# An antibody Fv against a cyanobacterial DUF5076 protein

The starting design was an antibody Fv modelled against a DUF5076 domain-containing protein from Cyanobacteriota.

Target sequence: MTSVDNERPDNLMPTLLEIRDSGQCRTLEFSCVVNTLKTTGHEDVAVWLENHQASYHEIVTQDFAQWLKDHFPDEPESIAQDAAAATGLDMPEDSFS

Starting design: VH: QVQLVQSGAEVKKPGASVKVSCKAFGYTSLLTMMHWVRQAPGQGLEWVGWIFPFTGRTNYAQKFQGRVTMTRDTSISTAYMELSRLRSDDTAVYYCARLNGDIVALDIWGQGTMVTVSS VL: DIQMTQSPSSVSASVGDRVTIACRASESINNKLNWYQQRPGKAPQLLIYAASSLHSGVPSRFSGSGSGTDFTLTINSLQPEDFATYYCQQSWVDSLTFGGGTKLEIK

The predicted pose of the binder on its target:
């Protein structure tokens, strides 16, 4: 079924922020993020992400990263490092391929 | 420097409620999970729950379900814990503590708020 | 809930001694085990995270080890300021639990 609402859940970015801040997963660890979402009451976001796995890297490294800059524009360099960790830019080689 | 400053000691009668505040200083925002932990006199640490300040979502220990409410006011960087229908065994020091999501540990603690429940 | 069992509940030791405190989880928590020090009348302070990583500013005489279910905090060459109560705490799930504490007293 191709849903006409392949639209991103409105709460996607706040939910990714919750997962990051809980420390349960590195944000680019797709399986960990999806499993954690299911056990923390975010089933709707988890199902949407499962259907958009191919886009997940871009969702995190581009869209979530930009969302963080938009909502926390005055954050210091250590928070930019936190955002890079959240987006998978913490320098494992497999994050850049 | 980052710190958490809590409201002052409270003395309450059984059946009353108490609301403890925890104000964050030195943060650019109140982004991280805030945990509440209590300690009865001479006893160990007991987890009460957490609040995620950005959304206001909460998770409470089963023991406190139905009696605890955690809230926040992001405009003043303050988290709150309210405990209702107090009884004498709720007498404890109540701590707020920040979870650092990078190391997954409570790395900053408030000074504690003594709540005494006595008839 | 993940239960955390500490032993011993108290220990008497002298300055310069080596002290070992054990913590056992009721199920595997990988390395998601933290240690806290609480001096009398004070809030707890983080000592060790991820079983073995020292928090910033913690002296090297403190060390942690273990994974899975069995964990150990070791204090080498005990100092006067180390007489406190020590707690382990699991962070494997976001519903945290603490060990019962180990009170370290001067002999």
């Amino acid at each position: 079924m191709t849903s006409v609402d392949n639209e991103r859940p409105d709460n996607l970015m706040p939910t990714l922020l919750e997962i990051r801040d809980s420390g349960q997963c590195r944000t680019l660890e797709f399986s960990c993020v999806v499993n954690t979402l299911k056990t923390t009451g975010h089933e709707d976001v988890a199902v949407w992400l499962e259907n958009h796995q191919a886009s997940y890297h871009e969702i995190v490294t581009q869209d979530f990263a930009q969302w963080l800059k938009d909502h926390f524009p005055d954050e210091p360099e250590s928070i930019a490092q936190d955002a890079a960790a959240a987006t998978g830019l913490d320098m494992p080689e497999d994050s850049f391929s | 420097q980052v710190q958490l400053v809590q409201s002052g000691a409270e003395v309450k009668k059984p059946g009353a409620s108490v609301k403890v505040s925890c104000k964050a200083f030195g943060y650019t925002s109140l982004l991280t999970m805030m945990h509440w932990v209590r300690q009865a006199p001479g006893q160990g640490l007991e987890w009460v729950g957490w609040i995620f300040p950005f959304t206001g979502r909460t998770n409470y220990a089963q023991k406190f379900q139905g009696r605890v409410t955690m809230t926040r006011d992001t405009s003043i960087s303050t988290a709150y814990m309210e405990l209702s229908r107090l009884r004498s065994d709720d007498t404890a020091v109540y701590y707020c503590a920040r979870l650092n999501g990078d190391i997954v540990a409570l790395d900053i603690w408030g000074q504690g708020t003594m709540v005494t429940v006595s008839s | 809930d993940i239960q955390m069992t500490q032993s011993p509940s108290s220990v008497s030791a002298s300055v310069g001694d080596r002290v070992t405190i054990a913590c056992r989880a009721s199920e595997s928590i990988n390395n998601k085990l933290n240690w806290y020090q609480q001096r009398p009348g004070k809030a707890p302070q983080l000592l060790i995270y991820a079983a073995s990583s020292l928090h910033s500013g913690v002296p090297s005489r403190f060390s942690g080890s273990g994974s899975g279910t069995d964990f150990t905090l070791t204090i080498n060459s005990l100092q006067p300021e180390d007489f406190a109560t020590y707690y382990c705490q699991q962070s494997w799930v976001d519903s945290l639990t603490f060990g019962g504490g180990t009170k370290l007293e001067i002999k």

All structures and effects described here were predicted by computer and assessed at the interface, not measured. Numbering is sequential along each chain; binder residues are marked heavy or light, and unmarked residues belong to the target.

The Fv sat mainly on one target helix, with heavy Met33, heavy Phe52 and heavy Leu99 covering Leu17, Glu18, Asp21 and Ser22. Heavy Phe54 met a neighbouring hydrophobic patch, and heavy Arg57 paired with Glu18. In the loop beyond the helix, heavy Val104 rested on Gly23 and light Asp94 on Gln24.

## The hydrophobic patch and the helix

The first mutant, heavy F54V, ranked far worse than the start, which remained the current lead. This CDR-H2 phenylalanine had nestled against Pro14, Leu17, Trp67 and Phe72, whereas the mutant could not be placed reliably. Valine is also hydrophobic, but was probably too short to span the patch.

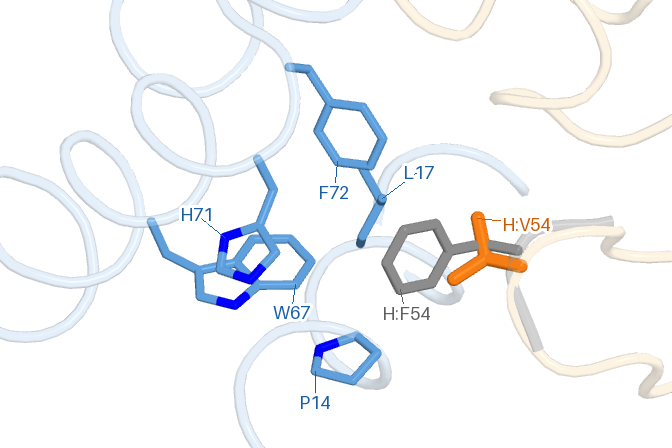
Heavy F54V, with the old side chain gray, the new one orange, and target Pro14, Leu17, Trp67, His71 and Phe72 blue. Throughout, dashed lines are the polar contacts of just the one model drawn; a bond that most other predictions lack is treated as absent in the text.

Heavy F52N/F54V also scored far below the current lead. It additionally removed the ring lying across Leu17, Glu18 and Asp21, and gave no dependable model. Since heavy F54V alone had done the same, the asparagine's effect could not be separated.

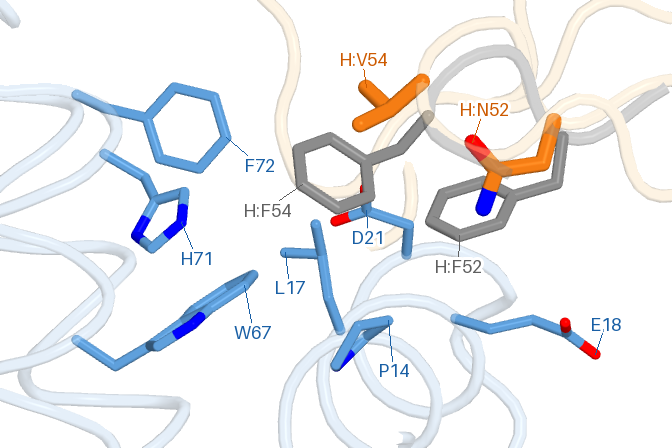
Heavy F52N/F54V laid onto the earlier pose, beside target Pro14, Leu17, Glu18, Asp21, Trp67 and Phe72.

With heavy G101N, predicted binding was essentially unchanged, and the replacement was not kept. The CDR-H3 glycine had only grazed Arg20, Asp21 and Gly23. In a shifted pose, asparagine lay against Asp21 and hydrogen-bonded to it and to the Arg20 backbone. Those bonds may merely have repaid the cost of stripping water from polar groups.

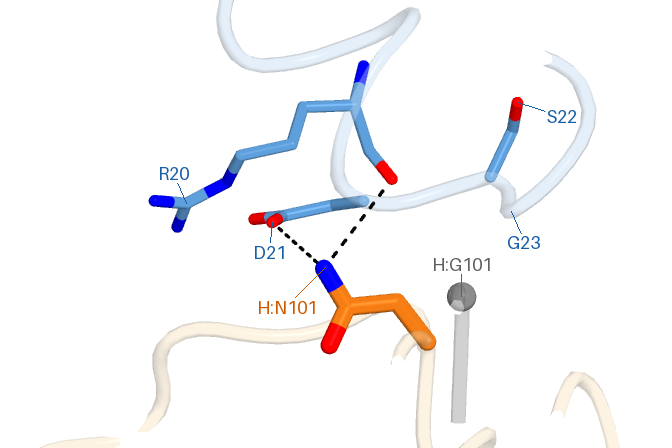
Heavy G101N with target Arg20, Asp21, Ser22 and Gly23.

Heavy F52L was predicted to diminish binding sharply and was set aside. Without the ring over Leu17, Glu18 and Asp21, the Fv found no convincing placement. Hydrophobicity alone seemed insufficient, suggesting that this stretch of helix suited a broad, flat side chain.

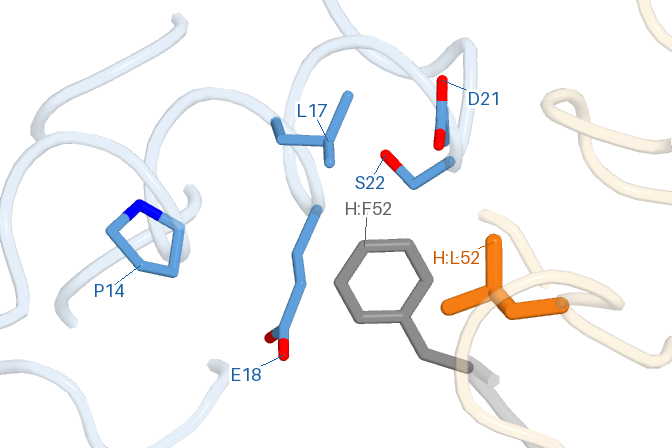
Heavy F52L with target Pro14, Leu17, Glu18, Asp21 and Ser22.

## CDR-H1 and the acidic surface

The modelled interface improved with heavy L31R, which became the current lead. Leucine had touched only Phe72. Arginine kept that contact, reached Glu75, and formed salt bridges with both Asp21 and Glu75, while a shift in pose brought heavy Phe54 against His71. Pairing with two carboxylates apparently outweighed having the positive Arg20 nearby.

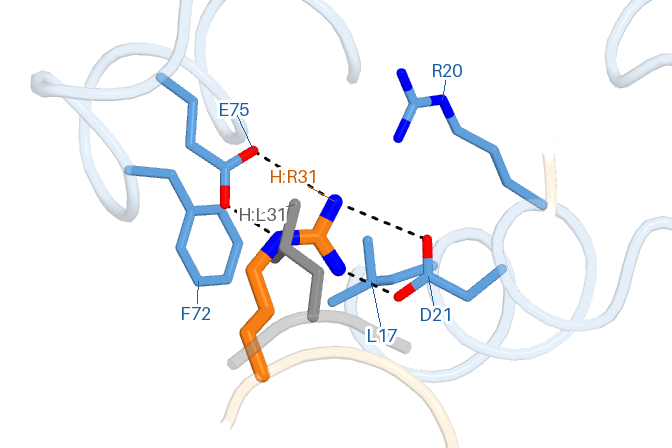
Heavy L31R with target Leu17, Arg20, Asp21, Phe72 and Glu75.

Adding heavy M33F ranked better again, and the current lead now carried both replacements. Methionine had by then been touching only Glu18 and Ser22; phenylalanine covered Asp21 as well, perhaps because a rigid ring fitted the helix more fully. The pose moved again, so that heavy Thr28 hydrogen-bonded to Glu75 and heavy Arg31 settled against Leu17 and Asp21. That arginine lost its packing against Glu75 but kept the salt bridge, and heavy Phe54 left His71.

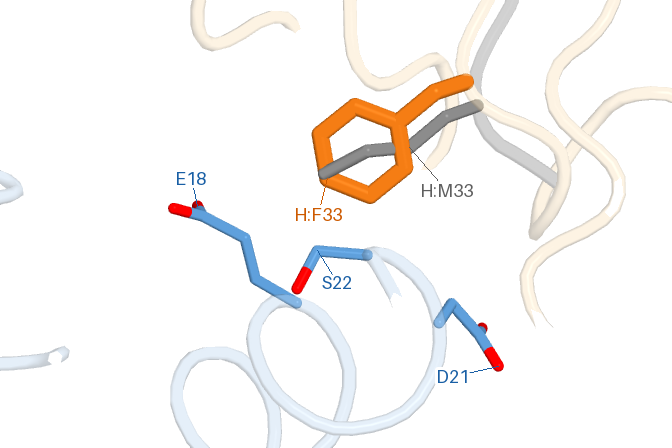
Heavy M33F with target Glu18, Asp21 and Ser22.

Predicted binding was greatly reduced by heavy R31Y/F52N, which was dropped. The mutant gave up both the charge that paired with Asp21 and Glu75 and the ring over Leu17, Glu18 and Asp21. No trustworthy pose emerged, and either loss could have contributed.

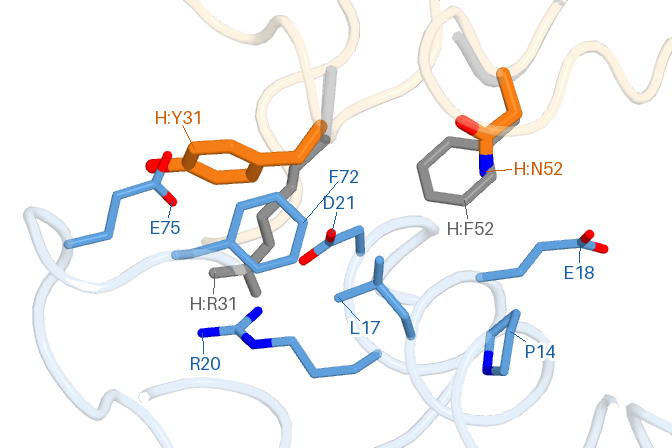
Heavy R31Y/F52N laid onto the earlier pose, beside target Leu17, Glu18, Asp21, Phe72 and Glu75.

## Around the helix and its adjoining loop

Heavy W50F scored below the current lead, so the tryptophan stayed. It had only brushed Glu18, and phenylalanine made no lasting target contact. Nearby, heavy Thr55 gained packing and a hydrogen bond with Glu18, but heavy Arg57 lost its bond to the Thr40 backbone and its packing against His42. The larger ring may have helped to position that arginine.

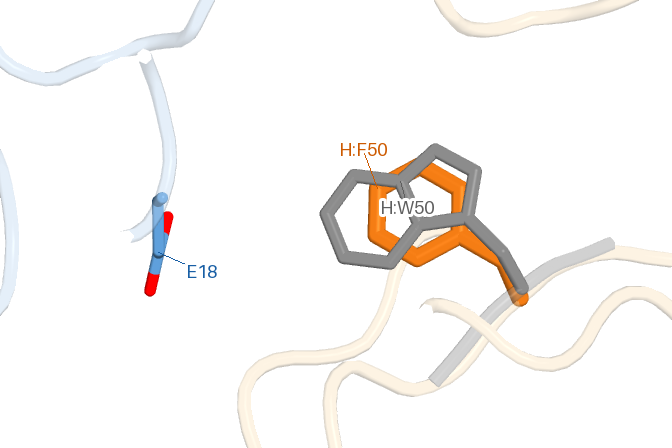
Heavy W50F with target Glu18.

With heavy R31T/F54Y, the modelled interface deteriorated, and neither replacement was retained. Threonine still touched Leu17 and Phe72 but could not form the salt bridges, while tyrosine met the same four residues as phenylalanine. A hydrogen bond from the light Ser91 backbone to Gln24 also disappeared. The missing charge was a plausible cause, although a cost from the tyrosine hydroxyl could not be excluded.

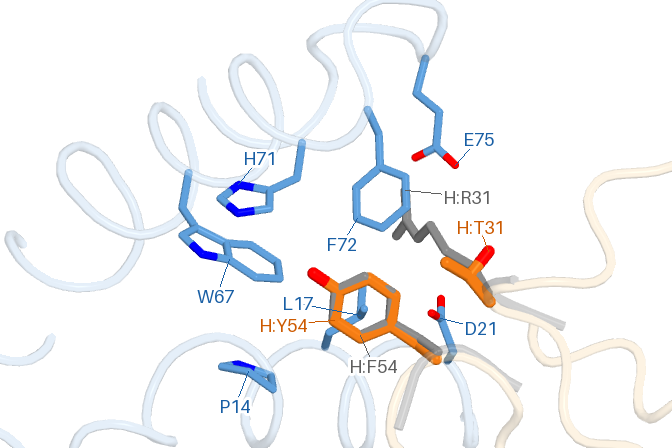
Heavy R31T/F54Y with target Pro14, Leu17, Asp21, Trp67, Phe72 and Glu75.

Light W92Y ranked about level with the current lead and was not adopted. Both aromatic side chains merely skimmed Gln24 from CDR-L3. The light Ser91 bond was lost here too, which suggested that it mattered little.

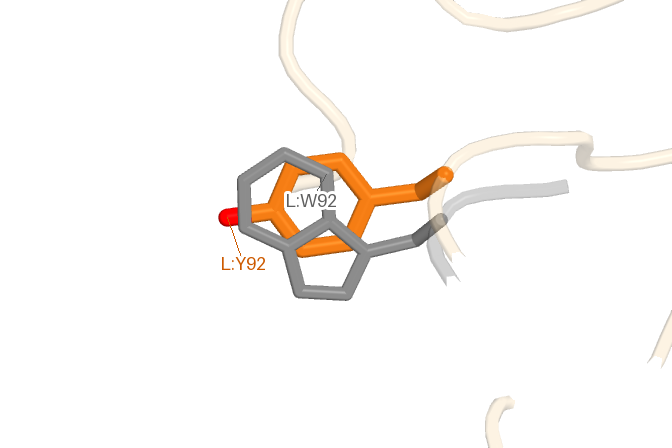
Light W92Y, with no target residue close enough to be drawn.

Heavy F33Q/F54V ranked far worse and was discarded. One ring had covered Glu18, Asp21 and Ser22, the other the hydrophobic patch, and without them the placement was uncertain. Heavy F54V had already been enough to unsettle the starting design, so this mutant said little about glutamine itself.

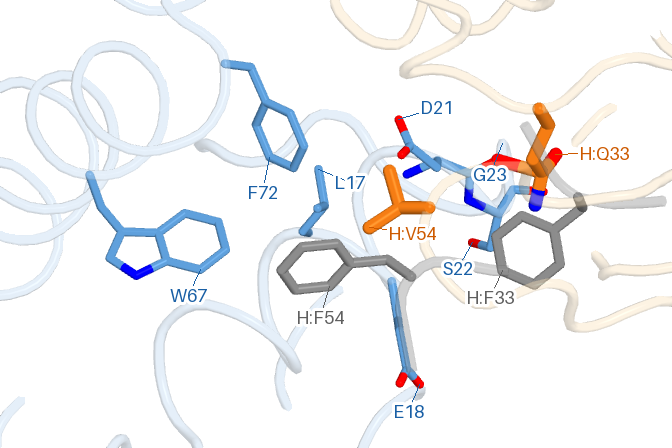
Heavy F33Q/F54V with target Leu17, Glu18, Asp21, Ser22, Trp67 and Phe72.

On its own, heavy F52N scored far below the current lead, which kept its phenylalanine. The packing over Leu17, Glu18 and Asp21 gave way to an unreliable model, this time with no second replacement to share the blame. As both leucine and asparagine had fared badly here, the ring's size and shape probably mattered most.

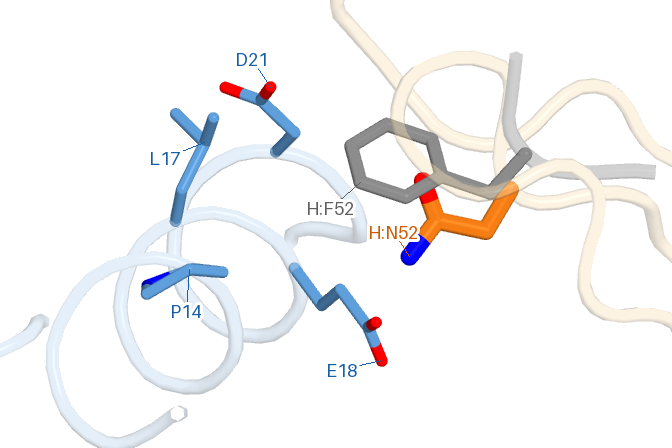
Heavy F52N with target Pro14, Leu17, Glu18 and Asp21.

## The rim of the interface

Heavy V104N/light N30S left predicted binding about unchanged and was not carried forward. Asparagine preserved the valine's contact with Gly23 and added a hydrogen bond to its backbone, while light position 30 made no persistent contact in either form. As with heavy G101N, extra hydrogen bonding from CDR-H3 brought no evident gain.

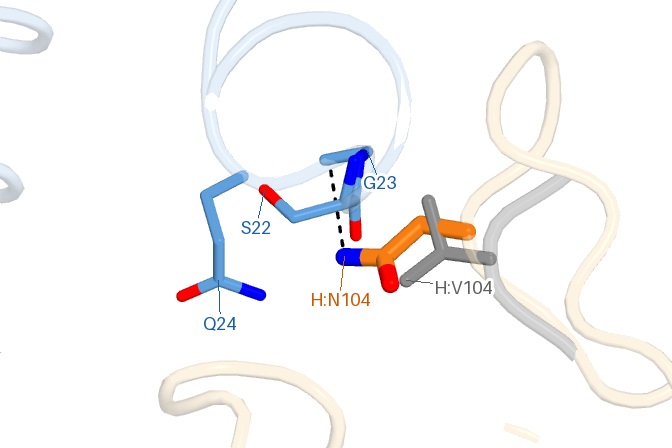
Heavy V104N with target Ser22, Gly23 and Gln24.

Heavy R57H was predicted to diminish binding, so the arginine remained. It had lain against Glu18 and His42, forming a salt bridge with Glu18 and hydrogen bonds with His42 and the Thr40 backbone. In a shifted pose that also lacked the light Ser91 bond, histidine touched and hydrogen-bonded to Glu18 alone. Shorter and mostly neutral, it presumably could supply neither the reach nor the charge.

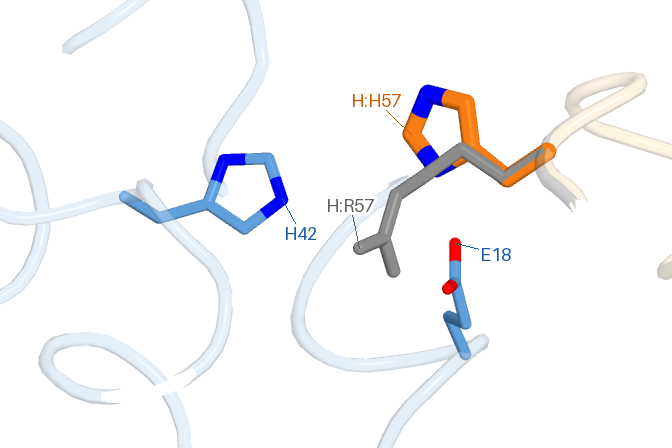
Heavy R57H with target Glu18 and His42, the old binder laid onto the new pose.

Heavy S29F/T32S scored above the current lead and took its place. Neither CDR-H1 position held a stable target contact before or after, and the light Ser91 bond to Gln24 was lost. The contacts did not explain the gain, and neither replacement could be credited alone.

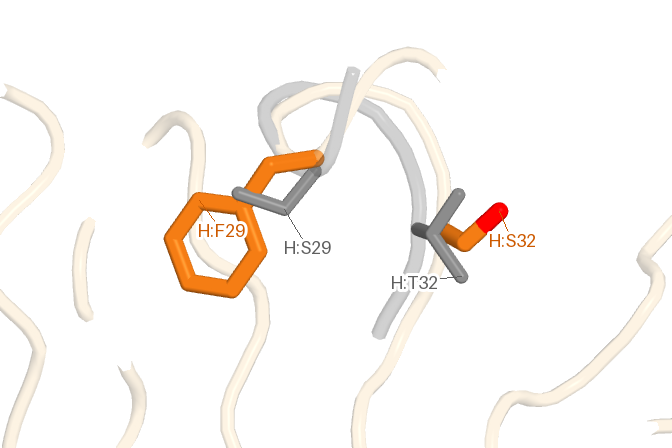
Heavy S29F/T32S, with no target residue close enough to be drawn.

## The whole interface

The best design overall carried heavy S29F/L31R/T32S/M33F and ranked far better than the start. In its confidently predicted interface, heavy Arg31 still paired with Asp21 but took Glu77 as its second partner, while heavy Thr28 hydrogen-bonded to Glu75 and heavy Leu30 rested on Phe72.

Final design: VH: QVQLVQSGAEVKKPGASVKVSCKAFGYTFLRSFMHWVRQAPGQGLEWVGWIFPFTGRTNYAQKFQGRVTMTRDTSISTAYMELSRLRSDDTAVYYCARLNGDIVALDIWGQGTMVTVSS VL: DIQMTQSPSSVSASVGDRVTIACRASESINNKLNWYQQRPGKAPQLLIYAASSLHSGVPSRFSGSGSGTDFTLTINSLQPEDFATYYCQQSWVDSLTFGGGTKLEIK

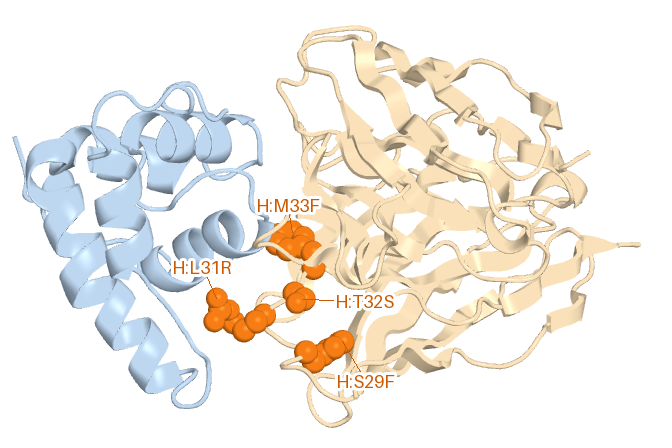
The final complex, with the target pale blue, the binder pale orange, and side chains that differ from the start as orange spheres.

The predictions favoured an interface carried by CDR-H1 and CDR-H2. Phenylalanines at heavy 33 and heavy 52 covered the helix, and another at heavy 54 spanned Pro14, Leu17, Trp67 and Phe72. Long, positive side chains suited the surrounding acids, with heavy Arg31 at Asp21 and heavy Arg57 at Glu18. Heavy Trp50 and the pair of heavy Phe29 and heavy Ser32 were also preferred despite little direct contact, whereas extra CDR-H3 hydrogen bonds and the light-chain replacements tried offered no clear benefit. The models argued against giving up either arginine, and most strongly against smaller, non-aromatic side chains at heavy 52 or heavy 54.